# Designing an antibody against a Synchytrium adaptor protein

The surface this antibody covers combines a helix near the start of the target's chain, neighbouring strands that mix greasy and polar side chains, and a loop leading out of a later helix. The target is late endosomal/lysosomal adaptor and MAPK and MTOR activator 5 from Synchytrium, possibly a single domain of it.

Target sequence: MEKDLTSALDALANTPKVKGVIAVDSQGLPLGHRGSAEASASPLFESISSKATKIVSQISNGTGLDVLITVESDMQTLYIQRNTDVTIGIYKASQ

Starting antibody Fv: VH: QVQLVQSGAELKKPGSSVKVSCKASGYTFTSYDMNWVKQAPGQGLEWIGRINPGNGGTHYNQDFKDKATLTVDKSTNTAYMELSSLRSEDTAVYYCARSKSRTRLDWGQGTLVTVSS VL: DIQMTQSPSTLSASVGDRVTITCKASENIFISLSWYQQKPGKAPKLLIYGAFFRKTGVPSRFSGSGSGTDFTLTISSLQPDDFATYYCGQGKSFVSTFGQGTKVEVK

The predicted pose of the binder on its target:
């Protein structure tokens, strides 16, 4: 399981325009990161994903909705998605 | 361990209806959506719809909204799909599939429904 | 609806070959993609979820890559058990859709 996450992080980090990748557990602890992502950001990714999931659950008919959060800036777009027990964050260049 | 056990094969005449069951075990039934998928002989996978067993909310493929009706019985942890006004084109294997997430389906064994005159 | 297009439709290969199957989404689905293996008379079996994550028990020769619209399933060294039909599926939309399938058969 940990080796599978390592392979996924490596694959994501090698994707064009990806500057950083981070994976975070359900308690906000870092599971791994690559590139410009720093482990110190782990609690923020968990907090953002859990709060977004909570808001969406109040308006959704379905369960287990994989909420995708997109945060756009001038230079980069941040993608955040929870996949069951793991939150994945990706820093991707806008250009 | 997640198990989805579907009802047995059905042989039906055109114009009739059929109700396929999917009994779930190994997880909290009301916490995860149940999907239904059609596979006609020699064909690919076609999503029919999904139901939230906790609140009964449904989402249907537009092509099936007048064909399929999805329900659940929370007391028996069983999901149902009813197909109405059966035609020969409805001959297929029908799968139930539990969504742990939308990219993580656990499948039942399938139920063959044959519609012949 | 998000259309999923697989390529190739059929692939002839030998044991030991590196096999690559692609899946293209009609719009950005980020990493909301899965790969399923199906053998005749059997239910589909989840191989890869979240575009990259191998399900527990799936051999390490299976790997997934891609994000956005272009995704790849790779079998690094094809084994006899791997002759099957493979489907991608997207999980971004409320309406689920699958690719048309790729049959990997004996050369």
């Amino acid at each position: 399981m940990e080796k599978d996450l390592t392979s996924a992080l490596d694959a994501l980090a090698n994707t064009p325009k990806v500057k950083g990748v981070i994976a975070v557990d359900s308690q906000g602890l870092p599971l791994g990161h690559r590139g410009s992502a720093e482990a110190s950001a782990s609690p923020l990714f968990e907090s953002i994903s859990s709060k977004a999931t909570k808001i969406v659950s109040q308006i959704s008919n379905g369960t287990g909705l994989d909420v995708l959060i997109t945060v756009e800036s001038d230079m980069q777009t941040l993608y955040i998605q929870r996949n069951t027990d793991v939150t994945i964050g990706i820093y991707k260049a806008s250009q | 361990q997640v198990q989805l056990v579907q009802s047995g094969a059905e042989l039906k005449k055109p114009g009739s209806s059929v109700k396929v069951s999917c009994k779930a075990s190994g997880y909290t039934f009301t916490s995860y959506d149940m999907n239904w998928v059609k596979q006609a002989p020699g064909q690919g996978l076609e999503w029919i719809g999904r139901i939230n067993p906790g609140n009964g909310g449904t989402h249907y493929n537009q092509d099936f909204k007048d064909k399929a009706t999805l329900t659940v019985d929370k007391s028996t942890n069983t999901a149902y799909m009813e197909l109405s006004s059966l035609r020969s084109e409805d001959t297929a294997v029908y799968y139930c599939a539990r969504s742990k997430s939308r990219t993580r389906l656990d499948w039942g064994q399938g139920t063959l429904v044959t519609v012949s005159s | 609806d998000i259309q999923m297009t697989q390529s190739p439709s059929t692939l002839s290969a030998s044991v030991g070959d590196r096999v690559t199957i692609t899946c293209k989404a009609s719009e950005n689905i980020f990493i909301s993609l899965s790969w399923y293996q199906q053998k005749p008379g059997k239910a589909p079996k989840l191989l890869i979820y979240g575009a990259f994550f191998r399900k527990t028990g799936v051999p390490s020769r299976f790997s997934g890559s891609g994000s956005g619209t272009d995704f790849t399933l790779t079998i690094s060294s094809l084994q006899p058990d791997d002759f099957a039909t493979y489907y991608c599926g997207q999980g971004k939309s409320f309406v689920s859709t699958f690719g048309q399938g790729t049959k990997v058969e004996v050369k």

All structures and binding effects here are computed, not measured, and may be mistaken. Antibody residues are marked heavy or light and numbered sequentially along each chain; unmarked residues are the target's. Each trial mutates the reference, the best design so far.

## Trial 1

Do heavy R102I, light K92Q and light F94L together reduce predicted affinity? No, they raise it, and this becomes the reference.

In CDR-H3, heavy I102 keeps arginine's contact with L65 and adds packing and a backbone hydrogen bond with G64. In CDR-L3, light K92 had no steady partner, whereas glutamine lies against L68 and hydrogen-bonds to Q81. Light F94 only grazed S60, but leucine settles against S60 and L65. Uncharged side chains plausibly suit these leucines, though no single mutation can take the credit.

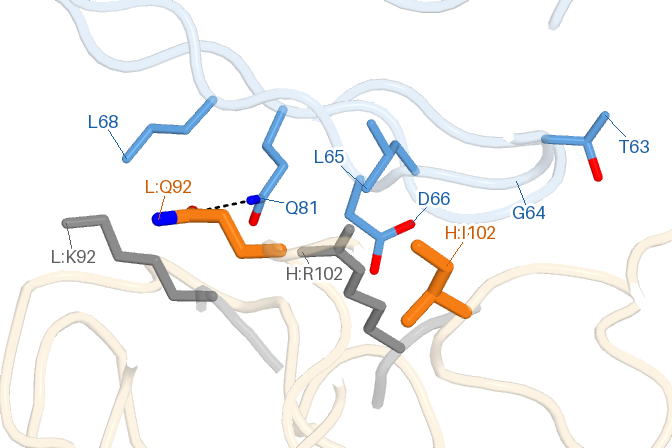
Heavy R102I and light K92Q near target G64, L65, L68 and Q81, with old side chains gray, new ones orange and target residues blue. Dashes in these pictures mark polar contacts in a single prediction; the discussion ignores those that don't recur across predictions.

## Trial 2

What's the verdict on light S93F? Indifferent: no real change in predicted binding, so serine stays.

This CDR-L3 serine merely brushes L65, and the ring finds no lasting partner. Extra hydrophobic surface probably offers little unless it meets the target.

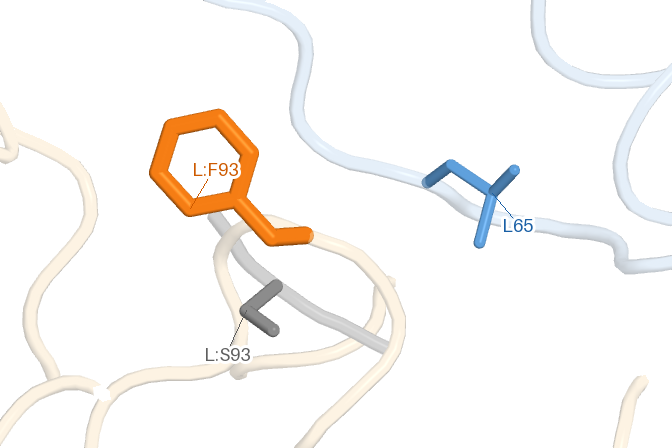
Light S93F near target L65.

## Trial 3

Is modelled binding worse or better with heavy I102M? Better, and the reference takes on methionine.

The backbone hydrogen bond with G64 survives, but isoleucine's packing on G64 and L65 disappears, while heavy D33 regains contact with G62. A flexible, unbranched side chain may let the loops settle more comfortably, but the contacts do not clearly explain the gain.

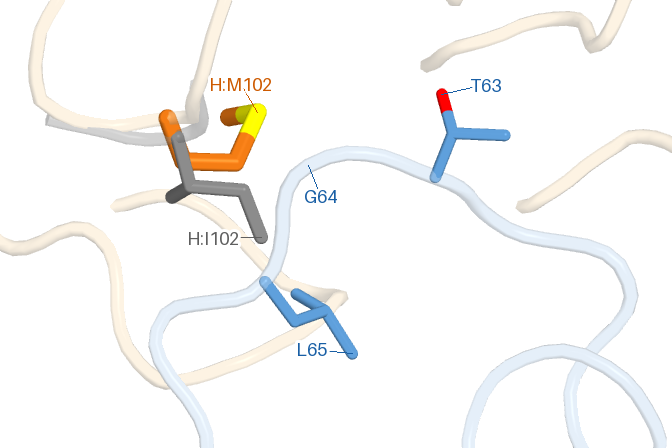
Heavy I102M beside target T63, G64 and L65.

## Trial 4

Is the variant with heavy R104S, light S32N and light Q92Y a stronger predicted binder than the reference? No, it is far weaker and is dropped.

In the reference, heavy R104 hydrogen-bonds to T84, light S32 in CDR-L1 bonds to D66 and Q81, and light Q92 also bonds to Q81. The variant has no reliably modelled position on the target, and this trial cannot separate the causes.

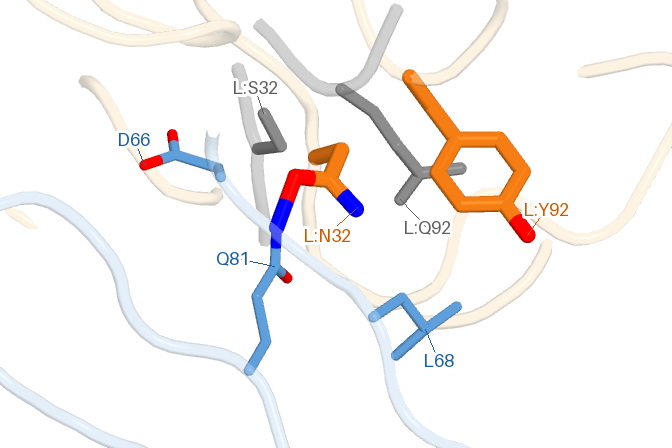
Light S32N and Q92Y with target D66, L68 and Q81.

## Trial 5

Does light S32N alone reduce predicted affinity? Yes, sharply, so serine stays.

Serine sits against D66 and hydrogen-bonds to it, while its backbone bonds to Q81. Asparagine is also polar but larger, and probably does not fit. Again no dependable complex emerges, so this mutation would suffice to explain trial 4.

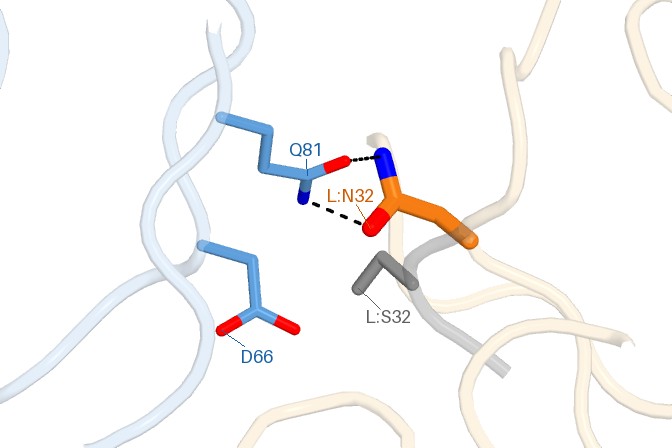
Light S32N beside target D66 and Q81.

## Trial 6

How do heavy D33N, light Q92L and light V95P fare together? Unfavorably: predicted binding is much weaker, and none is kept.

Heavy D33 in CDR-H1 hydrogen-bonds to both the side chain and backbone of T63. Asparagine removes its charge, and leucine at light 92 cannot bond to Q81. Light V95 has no steady target contact, but proline could reshape CDR-L3. With the variant's placement uncertain, the cause remains open.

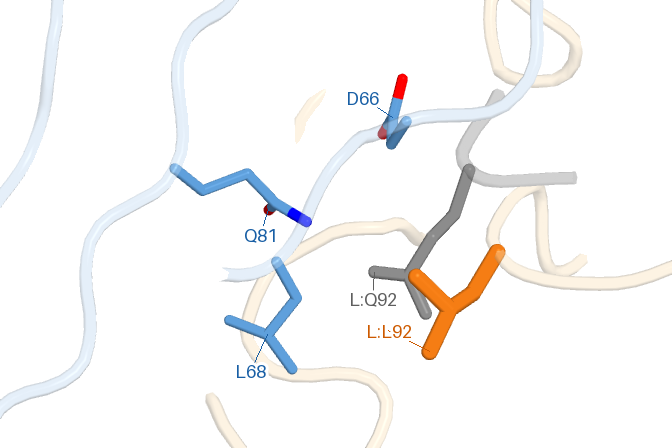
Light Q92L with target D66, L68 and Q81.

## Trial 7

Is predicted binding worse or better with heavy D33Q? Neither, and the reference stands.

The longer glutamine trades aspartate's bonds with T63 for bonds to the backbone of N61 and G62, while heavy R50 and M102 pack against T63. The target loop apparently accepts another polar arrangement, so a negative charge seems dispensable here.

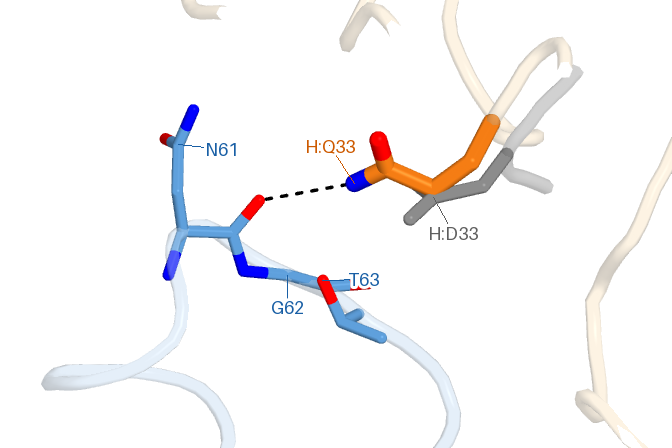
Heavy D33Q beside target N61, G62 and T63.

## Trial 8

Is the light K55Y variant expected to bind more strongly than the reference? No, about equally, so lysine stays.

Neither residue at this CDR-L2 position holds a steady contact with the target. A salt bridge appears elsewhere, between heavy R104 and D85, without evident benefit.

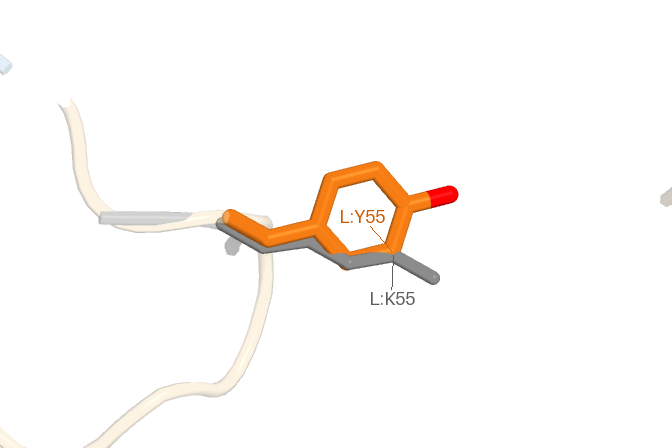
Light K55Y, with no target residue close enough to draw.

## Trial 9

Do heavy S31D, light I31L and light Q92L reduce computed affinity? Yes, and they are discarded.

Heavy 31 in CDR-H1 only skims T63 with either residue. Light 31 in CDR-L1 keeps its backbone bond to Q81 and its packing on I88. Light L92 gives up the Q81 hydrogen bond and lies along D66, V67 and L68. Light F52 and F53 also shift, losing L12 and D4 respectively. No one change stands out as the cause.

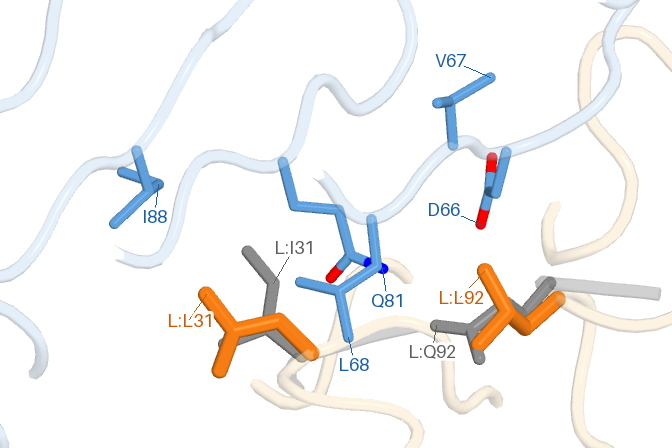
Light Q92L and I31L with target D66, V67, L68, Q81 and I88.

## Trial 10

What's the verdict on light L94W? Predicted binding hardly changes, and leucine is retained.

Tryptophan extends leucine's contacts with S60 and L65 to V56, G62 and T63, and hydrogen-bonds to S60. However, heavy H59 loses its bond to S60 and light I29 its bond to Q81. The gains and losses may cancel.

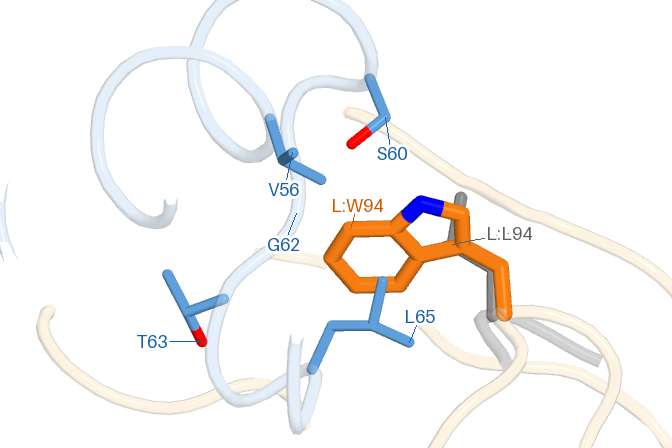
Light L94W among target V56, S60, G62, T63 and L65.

## Trial 11

Is modelled binding worse or better with light Q92L alone? Neither, so glutamine stays.

Packing along D66, V67 and L68 seems to make up for the lost Q81 hydrogen bond and the lost backbone bond between light G91 and D66. The setbacks in trials 6 and 9 therefore probably involve the other mutations, alone or in combination with this one.

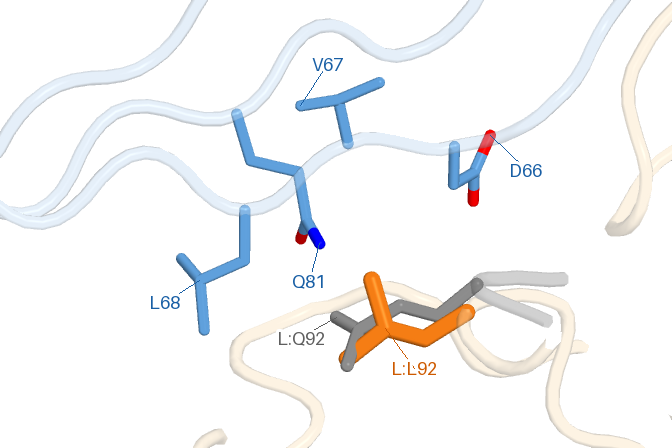
Light Q92L against target D66, V67, L68 and Q81.

## Trial 12

Is the light S32K variant a stronger predicted binder than the reference? No, far weaker, and it is set aside.

Lysine might seem a natural partner for the acidic D66, which serine hydrogen-bonds to, yet the antibody no longer finds a convincing placement. Together with asparagine's result, this suggests that space matters more here than charge.

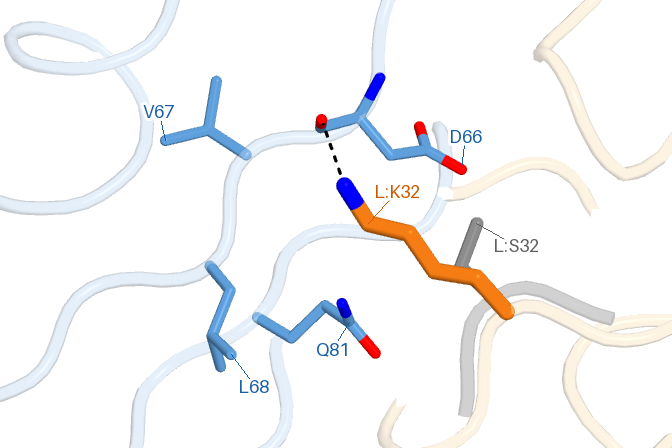
Light S32K near target D66, V67, L68 and Q81.

## Trial 13

Does light F30L reduce predicted affinity? No, it raises it, giving a new reference.

This CDR-L1 residue rests on the target's strands. Phenylalanine touches L68, Q81, I88 and I90; leucine covers the same patch but exchanges I88 for Y79. A smaller, more adaptable hydrophobic side chain may nest here better than a flat ring.

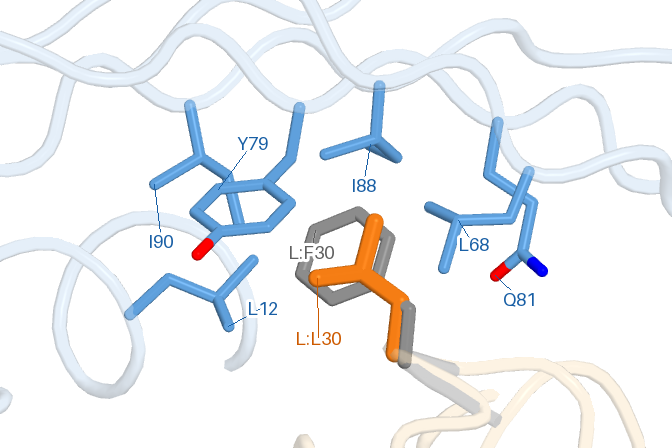
Light F30L among target L68, Y79, Q81, I88 and I90.

## Trial 14

What's the verdict on light Q92W? Unfavorable: predicted binding falls steeply, so glutamine remains.

Glutamine fits against L68 while bonding to Q81, but tryptophan yields no trustworthy arrangement. Since leucine was tolerated without that bond, bulk is the likelier problem, and may also have affected the tyrosine in trial 4.

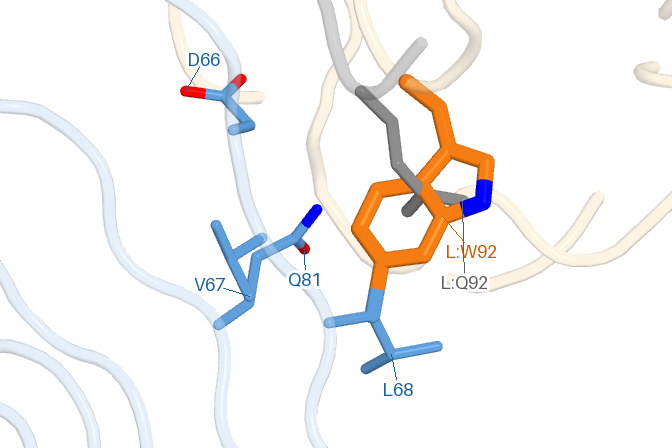
Light Q92W near target D66, V67, L68 and Q81.

## Trial 15

Is expected binding worse or better with light F53L? Worse, and phenylalanine is kept.

In CDR-L2, the ring covers M1, D4 and L5 at the start of the target's chain. Leucine scarcely reaches M1, and neighbouring light F52 loses L12. This patch appears to need the ring's breadth and reach.

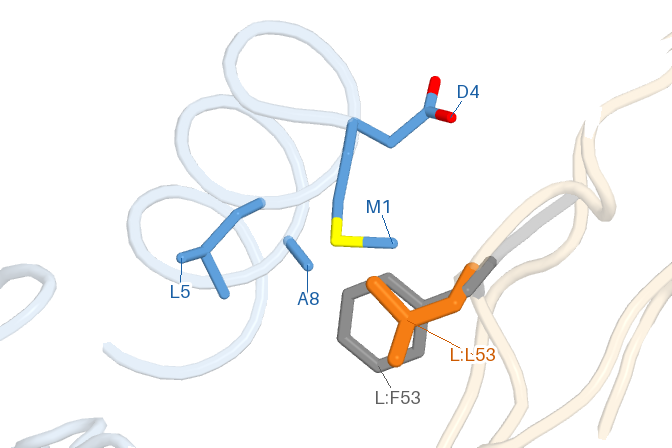
Light F53L beside target M1, D4, L5 and A8.

## Trial 16

Is the light G91N variant a stronger modelled binder than the reference? No, weaker, so glycine stays.

This CDR-L3 glycine pairs its backbone with that of D66. Asparagine keeps that bond and adds one to the backbone of G64, so the contacts do not explain the loss. Crowding or backbone strain is possible.

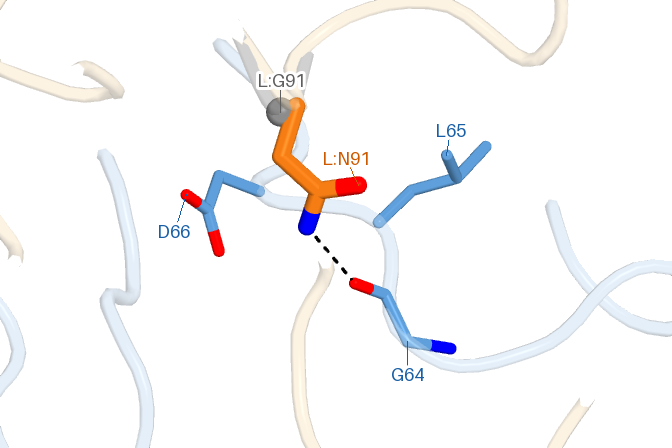
Light G91N beside target G64, L65 and D66.

## Trial 17

Does light G50A reduce predicted affinity? No, it leaves it about as is, and the reference is unchanged.

This CDR-L2 glycine lies just within reach of N83. Alanine packs against it, and heavy S101 gains a hydrogen bond to it. There seems to be room for a methyl group, but little reward.

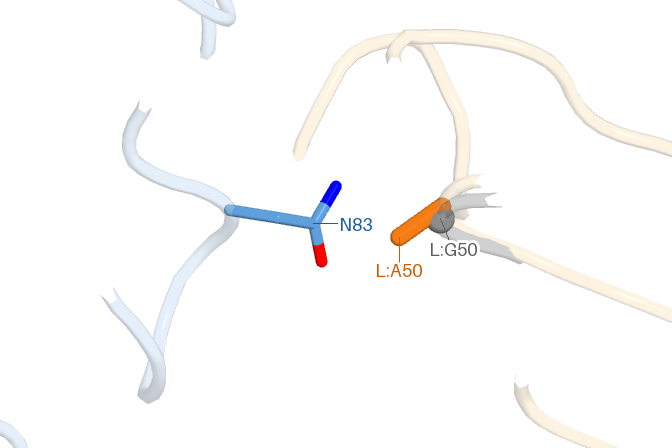
Light G50A beside target N83.

## What this target wants from a binder

The best design comes from trial 13 and is predicted to bind far better than the start, with a confidently modelled interface. It carries heavy R102M and light F30L, K92Q and F94L.

Final sequences: VH: QVQLVQSGAELKKPGSSVKVSCKASGYTFTSYDMNWVKQAPGQGLEWIGRINPGNGGTHYNQDFKDKATLTVDKSTNTAYMELSSLRSEDTAVYYCARSKSMTRLDWGQGTLVTVSS VL: DIQMTQSPSTLSASVGDRVTITCKASENILISLSWYQQKPGKAPKLLIYGAFFRKTGVPSRFSGSGSGTDFTLTISSLQPDDFATYYCGQGQSLVSTFGQGTKVEVK

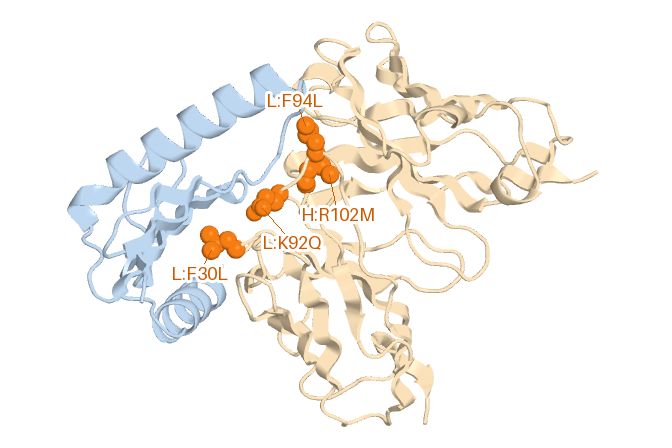
The whole final complex, with the target pale blue, the binder pale orange and side chains that differ from the start as orange spheres.

Along the target loop from N61 to D66, the predictions favor hydrogen bonding, much of it to backbone. Heavy R50 and N52 contribute, with aspartate or glutamine at heavy 33, methionine at heavy 102 and glycine at light 91. Leucine at light 94 covers S60 and L65 about as well as tryptophan.

Around Q81 and the hydrophobic L68, Y79 and I90, they favor modest side chains: leucine at light 30, serine at light 32, and glutamine or leucine at light 92. On the first helix, they favor a ring at light 53, alongside light F52 on A8 and L12 and the salt bridge from light R54 to D4.

The predictions argue against enlarging light S32 or G91, placing tryptophan at light 92, or shrinking light F53. Extra contacts alone are a poor guide, and rings at light 55 or 93, which find no partner, bring no expected gain.